Reshaping a nanobody interface against a RADIALIS-like protein

The starting design is a nanobody that lies across the helices of a rosid RADIALIS-like protein and reaches the loops on either side. Every structure and outcome described here is a computer's prediction, with no laboratory measurement behind it.

Target sequence: MASSSWTDEENKAFERALAVYDKDTPDRWHNVARATGGAKTPEEVKIQYELLVKDVKNIESGQVPFPNYTTIDND

Starting nanobody: QVQLQESGGGLVQAGGSLRLSCAKSGRFFLLIRMGWFRQAPGKEREFVAAITSIRGTTNYADSVKGRFTILRDKGMNTAYLQMNSLEPEDTAVYYCAAVYRRPSSRRLENFWGQGTQVTVSS

A model of the two together, with the target as the first chain:
Amino acid sequence: MASSSWTDEENKAFERALAVYDKDTPDRWHNVARATGGAKTPEEVKIQYELLVKDVKNIESGQVPFPNYTTIDND
Amino acid sequence: QVQLQESGGGLVQAGGSLRLSCAKSGRFFLLIRMGWFRQAPGKEREFVAAITSIRGTTNYADSVKGRFTILRDKGMNTAYLQMNSLEPEDTAVYYCAAVYRRPSSRRLENFWGQGTQVTVSS
């Protein structure tokens, strides 16, 4: 059973990689995966990105500033 | 744990400028939104400005629009609040706040800094 776990170093590298590889080119997710440290596949980094975008869009869609997400989780 | 530390506060004359910084340390969760709140004596903490990750969408309280600018660096380690045309009514403790997502879940968590005093003299 696969369990996706991200280390602090992988998270940091992933965020930096997204800033560098910010165009939707055919190589984007291959490059992001390599820059993240090589332990994540292109598919895994793309999924992580898509989850980030979803969370960002939810916040942008009219959420009040900094609601307490740790008490209520609708995911 | 994620820790936020503000800097850049101080005393400034009306019409002047200050730039606040918020540095993150500790765990490296994935940033969703980062922003600033302020609290004047005897008042509730109020929203000032925020910026989202990825898309960089900014929001400002009406009282600061056109005078304050929120920025963040590419590494998402530091957020800034550029405050121009300061007025005595801007006097408050300014708090950095951020929303992060834990990488292994959809749980979002809020973190707050300790605050930095901004005092605007007339």
């Amino acid at each position: 059973m696969a369990s996706s776990s991200w280390t602090d170093e992988e998270n940091k590298a992933f965020e930096r990689a997204l800033a560098v590889y910010d165009k939707d080119t055919p190589d984007r997710w291959h490059n992001v995966a390599r820059a993240t440290g090589g332990a994540k596949t292109p598919e895994e980094v793309k999924i992580q990105y898509e989850l980030l975008v979803k969370d960002v869009k939810n916040i942008e869609s009219g959420q009040v500033p900094f609601p307490n997400y740790t008490t209520i989780d609708n995911d | 744990q994620v820790q936020l530390q503000e800097s850049g506060g101080g005393l400034v004359q009306a019409g002047g400028s200050l730039r606040l910084s918020c540095a993150k340390s500790g765990r490296f969760f994935l940033l969703i939104r980062m922003g600033w709140f302020r609290q004047a004596p005897g008042k509730e903490r109020e929203f000032v400005a925020a910026i989202t990750s990825i898309r960089g969408t900014t929001n400002y309280a009406d009282s600061v629009k056109g005078r304050f600018t929120i920025l963040r660096d590419k590494g998402m380690n530091t957020a800034y609040l550029q405050m121009n045309s300061l007025e005595p009514e801007d006097t408050a403790v300014y708090y950095c706040a951020a929303v992060y997502r834990r990488p292994s879940s959809r749980r979002l968590e809020n973190f707050w800094g300790q605050g930095t005093q901004v005092t605007v003299s007339s």

Residues are numbered sequentially along each chain, not by an antibody scheme, and all mutations are in the binder. Its CDR1 runs past target Asp8, Asn11 and Glu15, and CDR2 meets target Leu52, Val56 and Glu60. In CDR3, Arg101 forms a salt bridge with target Asp55. Several binder side chains, including Arg33, Phe37 and Val99, surround target Phe66. Each variant is compared with the baseline, the best design up to that point.

1. The first variant combines p.Phe28Lys, p.Pro103Met and p.Glu109His. Phe28 lies against target Asp8 and Lys12, Pro103 against target Trp6 and Asn11, and Glu109 has no regular partner. The variant is predicted to be strongly deleterious. No reliable binding arrangement emerges, so there are no new contacts to explain the result.

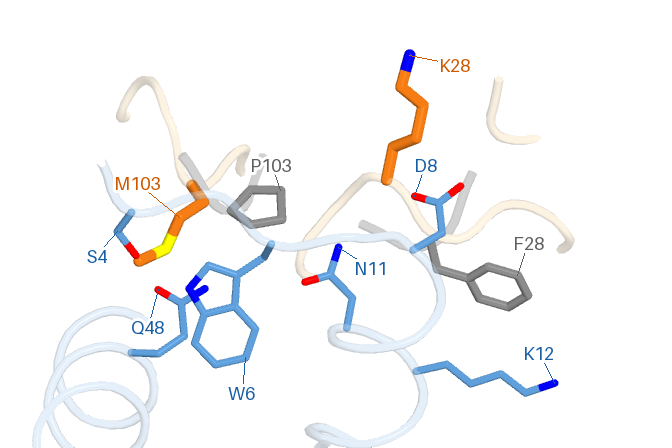
The variant's p.Pro103Met and p.Phe28Lys are laid onto the earlier pose near target Trp6, Asp8 and Lys12, with old side chains gray, new ones orange and target residues blue. In every panel, a dashed line is a polar contact in that particular model; the text follows the consensus of the predictions, so the two can differ.

2. Next come p.Phe28Thr, p.Arg33Pro, p.Ile54Leu and p.Arg107Ser. Besides Phe28's contacts, these involve Arg33 against target Ile59 and Phe66, Ile54 against target Tyr49 and Leu52, and Arg107 grazing target Asp73. Predicted affinity is far lower. The complex again cannot be placed with confidence. Proline may distort the strand at position 33, although any of the mutations could contribute.

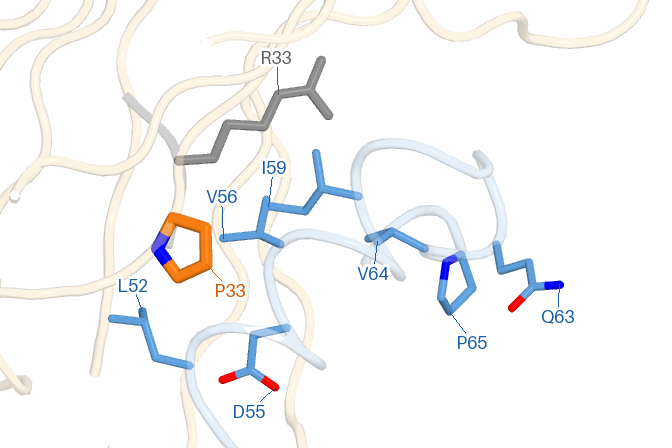
Mutation p.Arg33Pro is shown with target Val56, Ile59 and Val64.

3. Mutations p.Phe28Ser and p.Ser104Asn replace the ring beside target Asp8 and Lys12 and a serine that only brushes target Ser4. The modelled interaction gets stronger, and this variant becomes the baseline. Ser28 keeps a backbone hydrogen bond to target Asn11, while Asn104 rests on target Ser5 and Trp6 and hydrogen-bonds to the latter's backbone. The longer polar side chain plausibly anchors CDR3, though its share cannot be separated from that of Ser28.

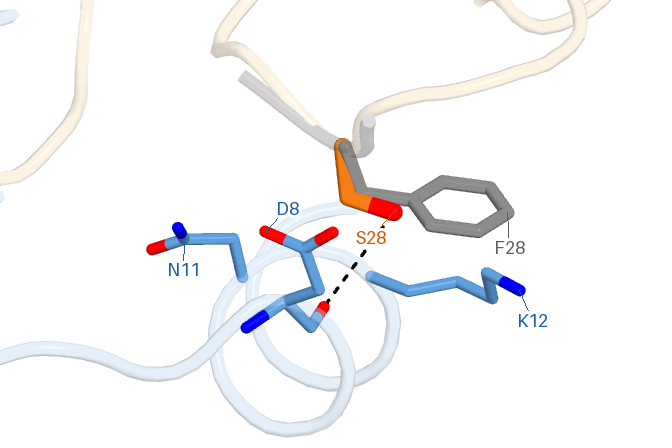
Mutation p.Phe28Ser is shown with target Asp8, Asn11 and Lys12.

4. This variant carries p.Ser28Tyr, p.Leu31Thr, p.Arg33Leu and p.Pro103Ala. Ser28 and Pro103 both contact target Asn11, Leu31 binds target Glu15 through its backbone alone, and Arg33 lies on target Ile59 and Phe66. The set is predicted to boost binding, and all four mutations are carried forward. Tyr28 and Thr31 add side-chain hydrogen bonds to target Glu15, which also gains a salt bridge from binder Lys24. Leu33 meets target Val64 and Phe66, while Ala103 makes little contact. Polar partners for the glutamate and an uncharged residue on the greasy patch are both plausible gains.

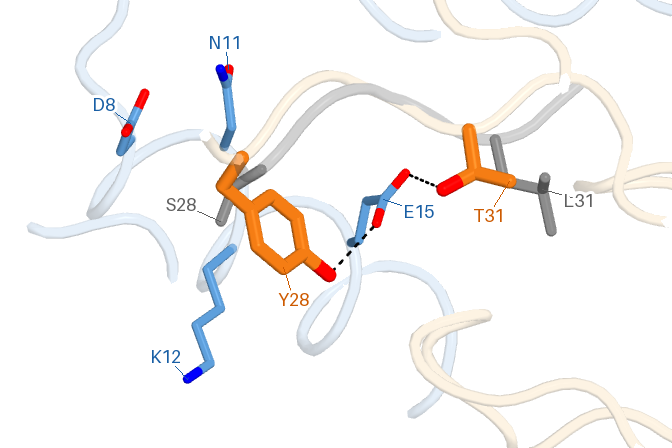
Mutations p.Ser28Tyr and p.Leu31Thr are shown with target Asn11, Lys12 and Glu15.

5. Here the mutations are p.Tyr28Ser, p.Arg106Gly and p.Asn110Asp. Tyr28 spans target Asp8 to Glu15, Arg106 has no lasting contact in this baseline, and Asn110 skims target Tyr69. The variant comes out ahead in the prediction and becomes the baseline. Asp110 settles against target Pro67, Asn68 and Tyr69, hydrogen-bonding to the Tyr69 backbone, and Gly106 only grazes target Asp55. The new grip on the loop may outweigh the lost tyrosine contacts.

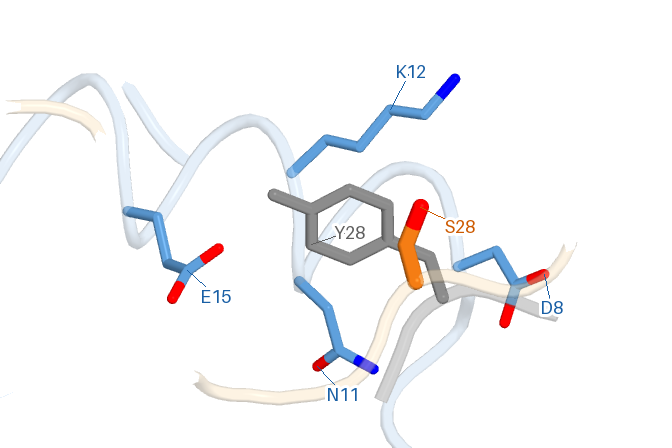
Mutation p.Tyr28Ser is shown with target Asp8, Lys12 and Glu15.

6. With p.Thr31Leu and p.Ala103Leu, leucine replaces a hydrogen-bond partner of target Glu15 and an alanine that touches target Trp6 and bonds through its backbone to target Gln48. Modelled binding falls sharply. Leu103 spreads over target Trp6 through Asn11 but loses the Gln48 bond. Target Glu15 loses the threonine hydroxyl and the bridge from binder Lys24, while gaining a bond from binder Asn77. Added packing apparently fails to repay the polar losses.

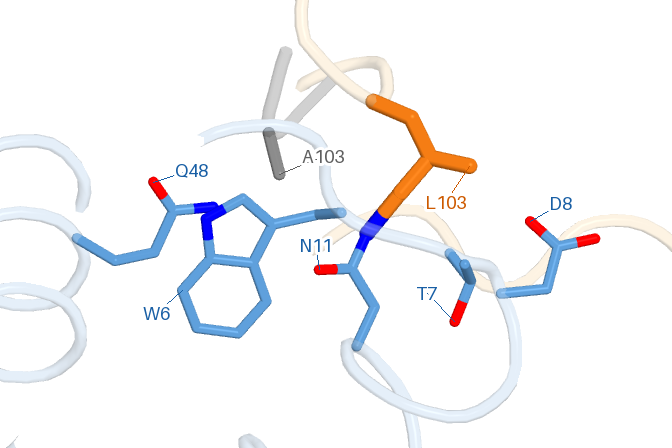
Mutation p.Ala103Leu is shown with target Trp6, Asn11 and Gln48.

7. In CDR1, p.Ser28Val, p.Phe29Tyr and p.Leu30Ile are combined. Ser28 touches target Asp8 and Lys12, Phe29 is peripheral, and Leu30 sits among target Asn11, Phe14, Glu15 and Gln48. The combination is predicted to diminish binding greatly. Ile30 trades target Gln48 for Leu52, and binder Arg101 and Ala103 lose their respective contacts with those two, Leu52 and Gln48. Branching close to the CDR1 backbone may displace the neighbouring CDR3.

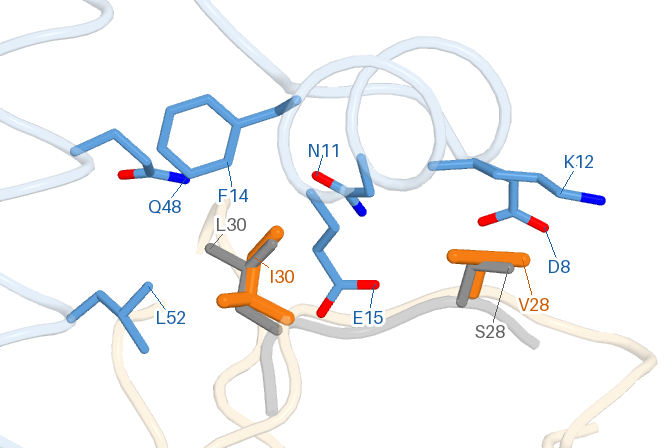
Mutations p.Leu30Ile and p.Ser28Val are shown with target Asn11, Phe14, Gln48 and Leu52.

8. Four starting residues return through p.Ser28Phe, p.Thr31Leu, p.Ala103Pro and p.Gly106Arg. The residues they replace contact target Asp8, Glu15, Trp6 and, faintly, Asp55, respectively. The prediction puts this variant far behind. Phe28 gains no partner and Arg106 finds no stable one, while Leu31 and Pro103 give up hydrogen bonds to target Glu15 and Gln48. Those losses are a likely cause, and the bridge from binder Lys24 disappears too.

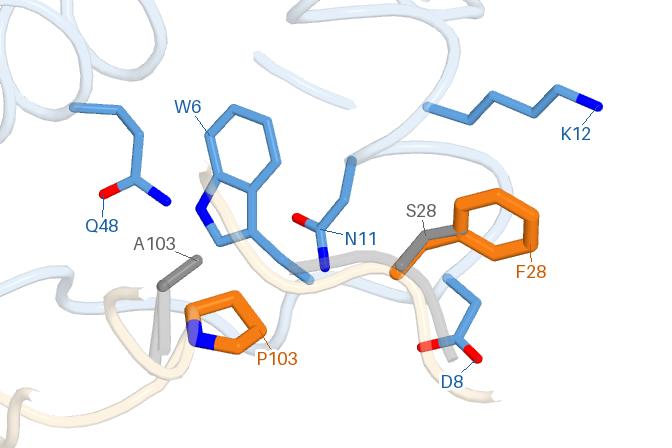
Mutations p.Ser28Phe and p.Ala103Pro are shown with target Trp6, Asp8 and Gln48.

9. Mutations p.Arg101Gly and p.Arg107Gly remove two arginines. Arg101 lies along target Leu51 and Leu52 and pairs with target Asp55, whereas Arg107 has no consistent contact. The modelled interaction gets much weaker. The salt bridge vanishes, as do hydrogen bonds from binder Ala103 and Asn104. Losing Arg101 is the likelier cause, although both glycines could loosen the loop.

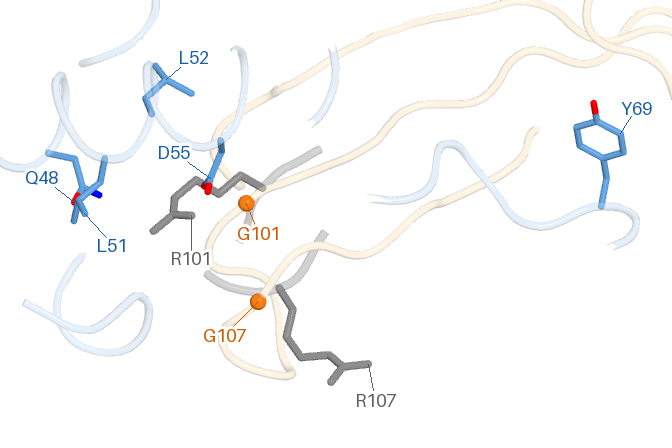
Mutations p.Arg101Gly and p.Arg107Gly are shown with target Leu51, Leu52 and Asp55.

10. The pair p.Arg27His and p.Asp110Leu alters a salt bridge to target Asp8 and the contact with target Pro67 through Tyr69. Predicted affinity drops steeply. His27 keeps a hydrogen bond to Asp8 without the charge pairing, and Leu110 shifts to target Phe66, leaving the Tyr69 backbone. Weakening two separate polar anchors probably accounts for the drop.

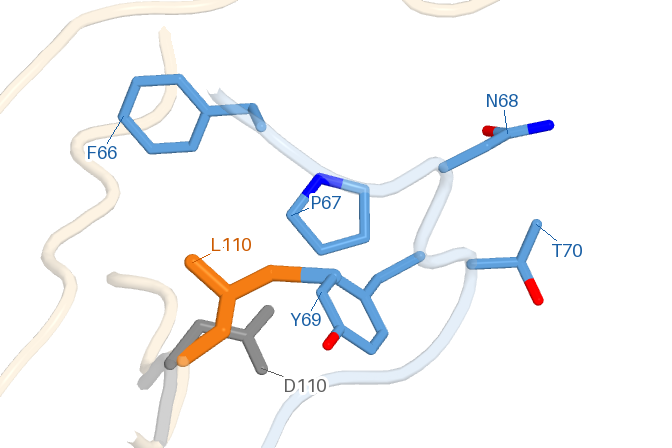
Mutation p.Asp110Leu is shown with target Phe66, Pro67 and Tyr69.

11. This variant pairs p.Phe29Asn with p.Arg55Tyr. Phe29 only brushes target Asn11 and Glu15, while Arg55 forms a salt bridge with target Glu60 near the like-charged target Lys57. The pair is predicted to be deleterious. Asn29 stays peripheral, and Tyr55 covers target Val53, Val56, Lys57 and Glu60. The salt bridge may be worth more than broader packing and relief from repulsion.

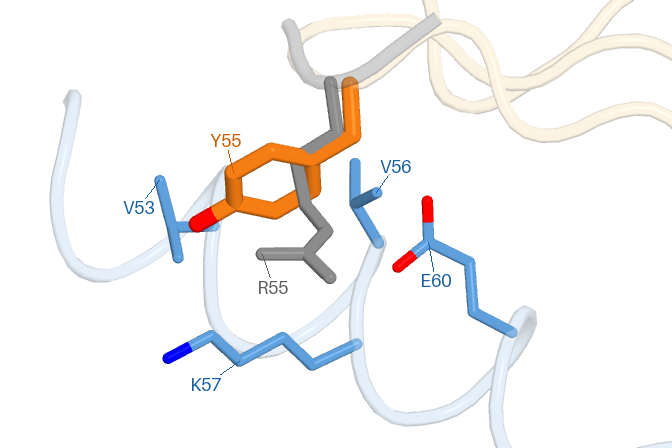
Mutation p.Arg55Tyr is shown with target Val56, Lys57 and Glu60.

12. Mutations p.Ile54Leu, p.Val99Gly, p.Leu108Tyr and p.Glu109Asp are made together. Ile54 touches target Tyr49, Leu52 and Val53, Val99 touches target Phe66, Leu108 touches target Asp55, and Glu109 grazes target Tyr69. This variant falls well behind in the prediction. Leu54 keeps its partners and adds target Val56, but Gly99 scarcely reaches Phe66 and Tyr108 leaves Asp55. Lost CDR3 packing seems the likelier explanation.

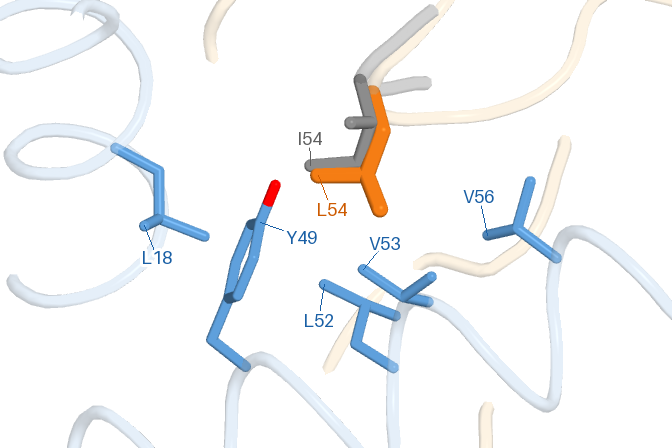
Mutation p.Ile54Leu is shown with target Tyr49, Leu52, Val53 and Val56.

13. Next are p.Arg55Lys, p.Asn104Trp and p.Leu108Met. The old residues bridge to target Glu60, hydrogen-bond to target Ser5 and Trp6, and rest on target Asp55, respectively. Binding is predicted to be greatly diminished. Met108 extends to target Ile59 and Val64, but Lys55 hardly reaches Glu60 and Trp104 finds no steady partner. Positive charge alone apparently does not reproduce arginine's reach and bonding geometry.

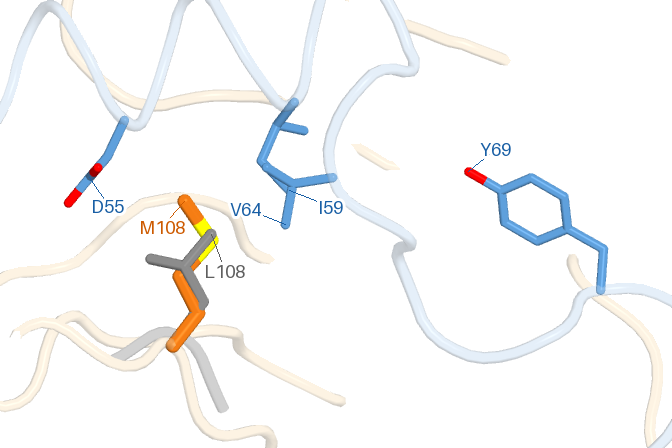
Mutation p.Leu108Met is shown with target Asp55, Ile59 and Val64.

14. The variant with p.Arg27Leu, p.Phe29Trp, p.Arg101Leu and p.Phe111Leu changes the arginines paired with target Asp8 and Asp55, plus two phenylalanines with little or no target contact. Its predicted effect is severely deleterious. No trustworthy arrangement of the complex is found. Leucine cannot form either salt bridge, a reasonable explanation that the missing contacts leave unconfirmed.

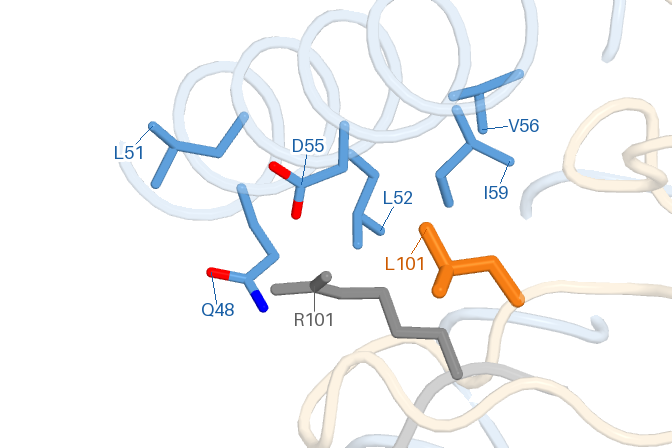
Mutation p.Arg101Leu is shown with target Leu51, Leu52 and Asp55.

15. Mutations p.Ser28Ile and p.Leu30Ile affect the serine beside target Asp8 and Lys12 and the leucine that reaches target Phe14 and Gln48. Predicted affinity is much lower. Ile28 adds contacts, but Ile30 again exchanges target Gln48 for Leu52, and binder Arg101 and Ala103 again lose packing or bonding. The echo of variant 7 suggests a poor fit for beta-branched residues here, without singling out either position.

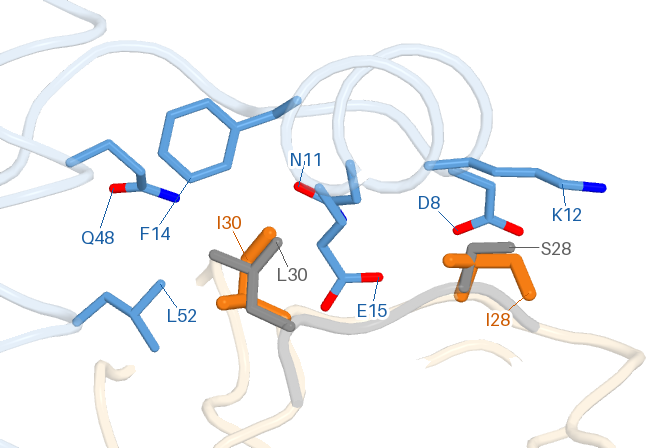
Mutations p.Leu30Ile and p.Ser28Ile are shown with target Asp8, Phe14, Gln48 and Leu52.

16. With p.Arg55Leu and p.Asn104Lys, the partners of target Glu60 and of target Ser5 and Trp6 are replaced. The modelled interaction weakens considerably. Leu55 rests on target Val56 and Lys57 but leaves Glu60, and Lys104 merely grazes Ser5. As in variant 13, the joint loss of these polar anchors is the probable cause.

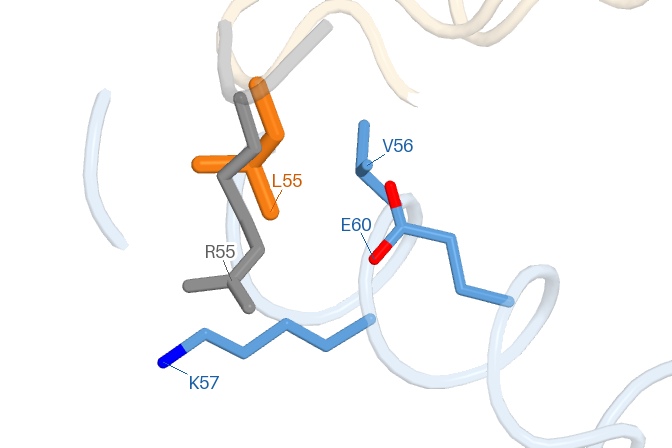
Mutation p.Arg55Leu is shown with target Val56, Lys57 and Glu60.

17. This variant contains p.Ser28Pro, p.Leu30Phe, p.Asn104Ser and p.Asp110Asn. Ser28 and Leu30 lie along target Asp8 to Glu15, while Asn104 and Asp110 hydrogen-bond to the backbones of target Trp6 and Tyr69. It comes out far behind in the prediction. Pro28 loses target Asp8, Phe30 shifts toward target Leu18 and Leu52, and both CDR3 bonds disappear. Even similar polar residues seem unable to hold those loops in this setting.

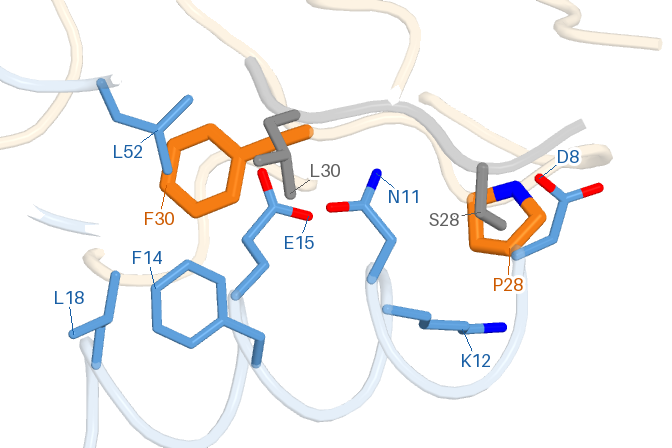
Mutations p.Leu30Phe and p.Ser28Pro are shown with target Asp8, Phe14, Leu18 and Leu52.

18. Mutations p.Arg101Lys, p.Glu109Thr and p.Asp110Glu change the partner of target Asp55, a residue skimming target Tyr69, and the residue bonded to that tyrosine's backbone. The variant is predicted to be neutral, and the baseline stays. Lys101 keeps the salt bridge, Glu110 still bonds to the Tyr69 backbone, and Thr109 remains peripheral. Preserving these polar links may explain why some lost packing is tolerated.

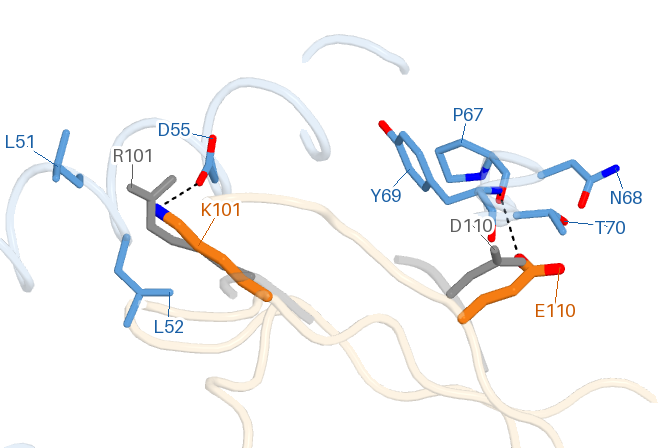
Mutations p.Arg101Lys and p.Asp110Glu are shown with target Asp55, Pro67 and Tyr69.

The best design overall is variant 5, which has a confidently modelled interface and is predicted to bind far better than the start. It carries p.Phe28Ser, p.Leu31Thr, p.Arg33Leu, p.Pro103Ala, p.Ser104Asn, p.Arg106Gly and p.Asn110Asp.

Final nanobody: QVQLQESGGGLVQAGGSLRLSCAKSGRSFLTILMGWFRQAPGKEREFVAAITSIRGTTNYADSVKGRFTILRDKGMNTAYLQMNSLEPEDTAVYYCAAVYRRANSGRLEDFWGQGTQVTVSS

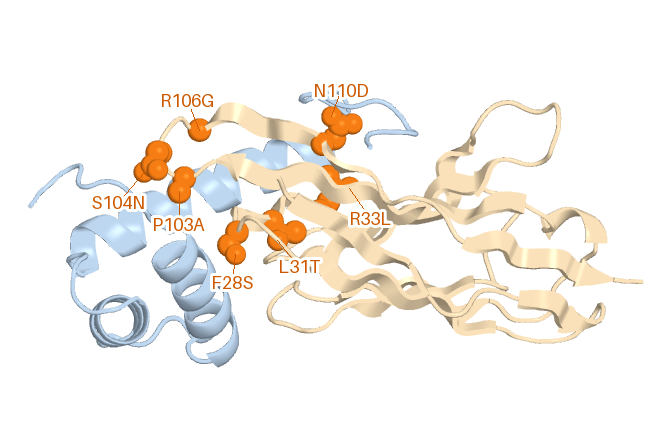
The whole final complex has the target in pale blue, the binder in pale orange and the side chains that differ from the start as orange spheres.

Because mutations were always tested in groups, the preferences at individual positions are inferences. The predictions favor a binder that meets the target's acidic residues with positive charge: Arg27 for target Asp8, Arg55 for target Glu60, and arginine or lysine at 101 for target Asp55. Target Glu15 is served by binder Lys24 and the Thr31 hydroxyl. The flanking loops favor side chains that bond to their backbones, with Asn104 at target Trp6 and aspartate or glutamate at binder position 110 for target Tyr69.

For packing, the predictions favor binder Leu30 against target Phe14 and Gln48, Ile32 and Ile54 along the helix bearing target Leu52 and Val56, and Leu33, Phe37 and Val99 around target Phe66. Small residues serve well at binder positions 28 and 103, although tyrosine at 28 also appears in a variant with improved predicted binding. They disfavor beta-branched residues at 28 and 30 together, glycine in place of a contacting CDR3 side chain, and above all the exchange of a salt bridge or hydrogen bond for extra hydrophobic contact.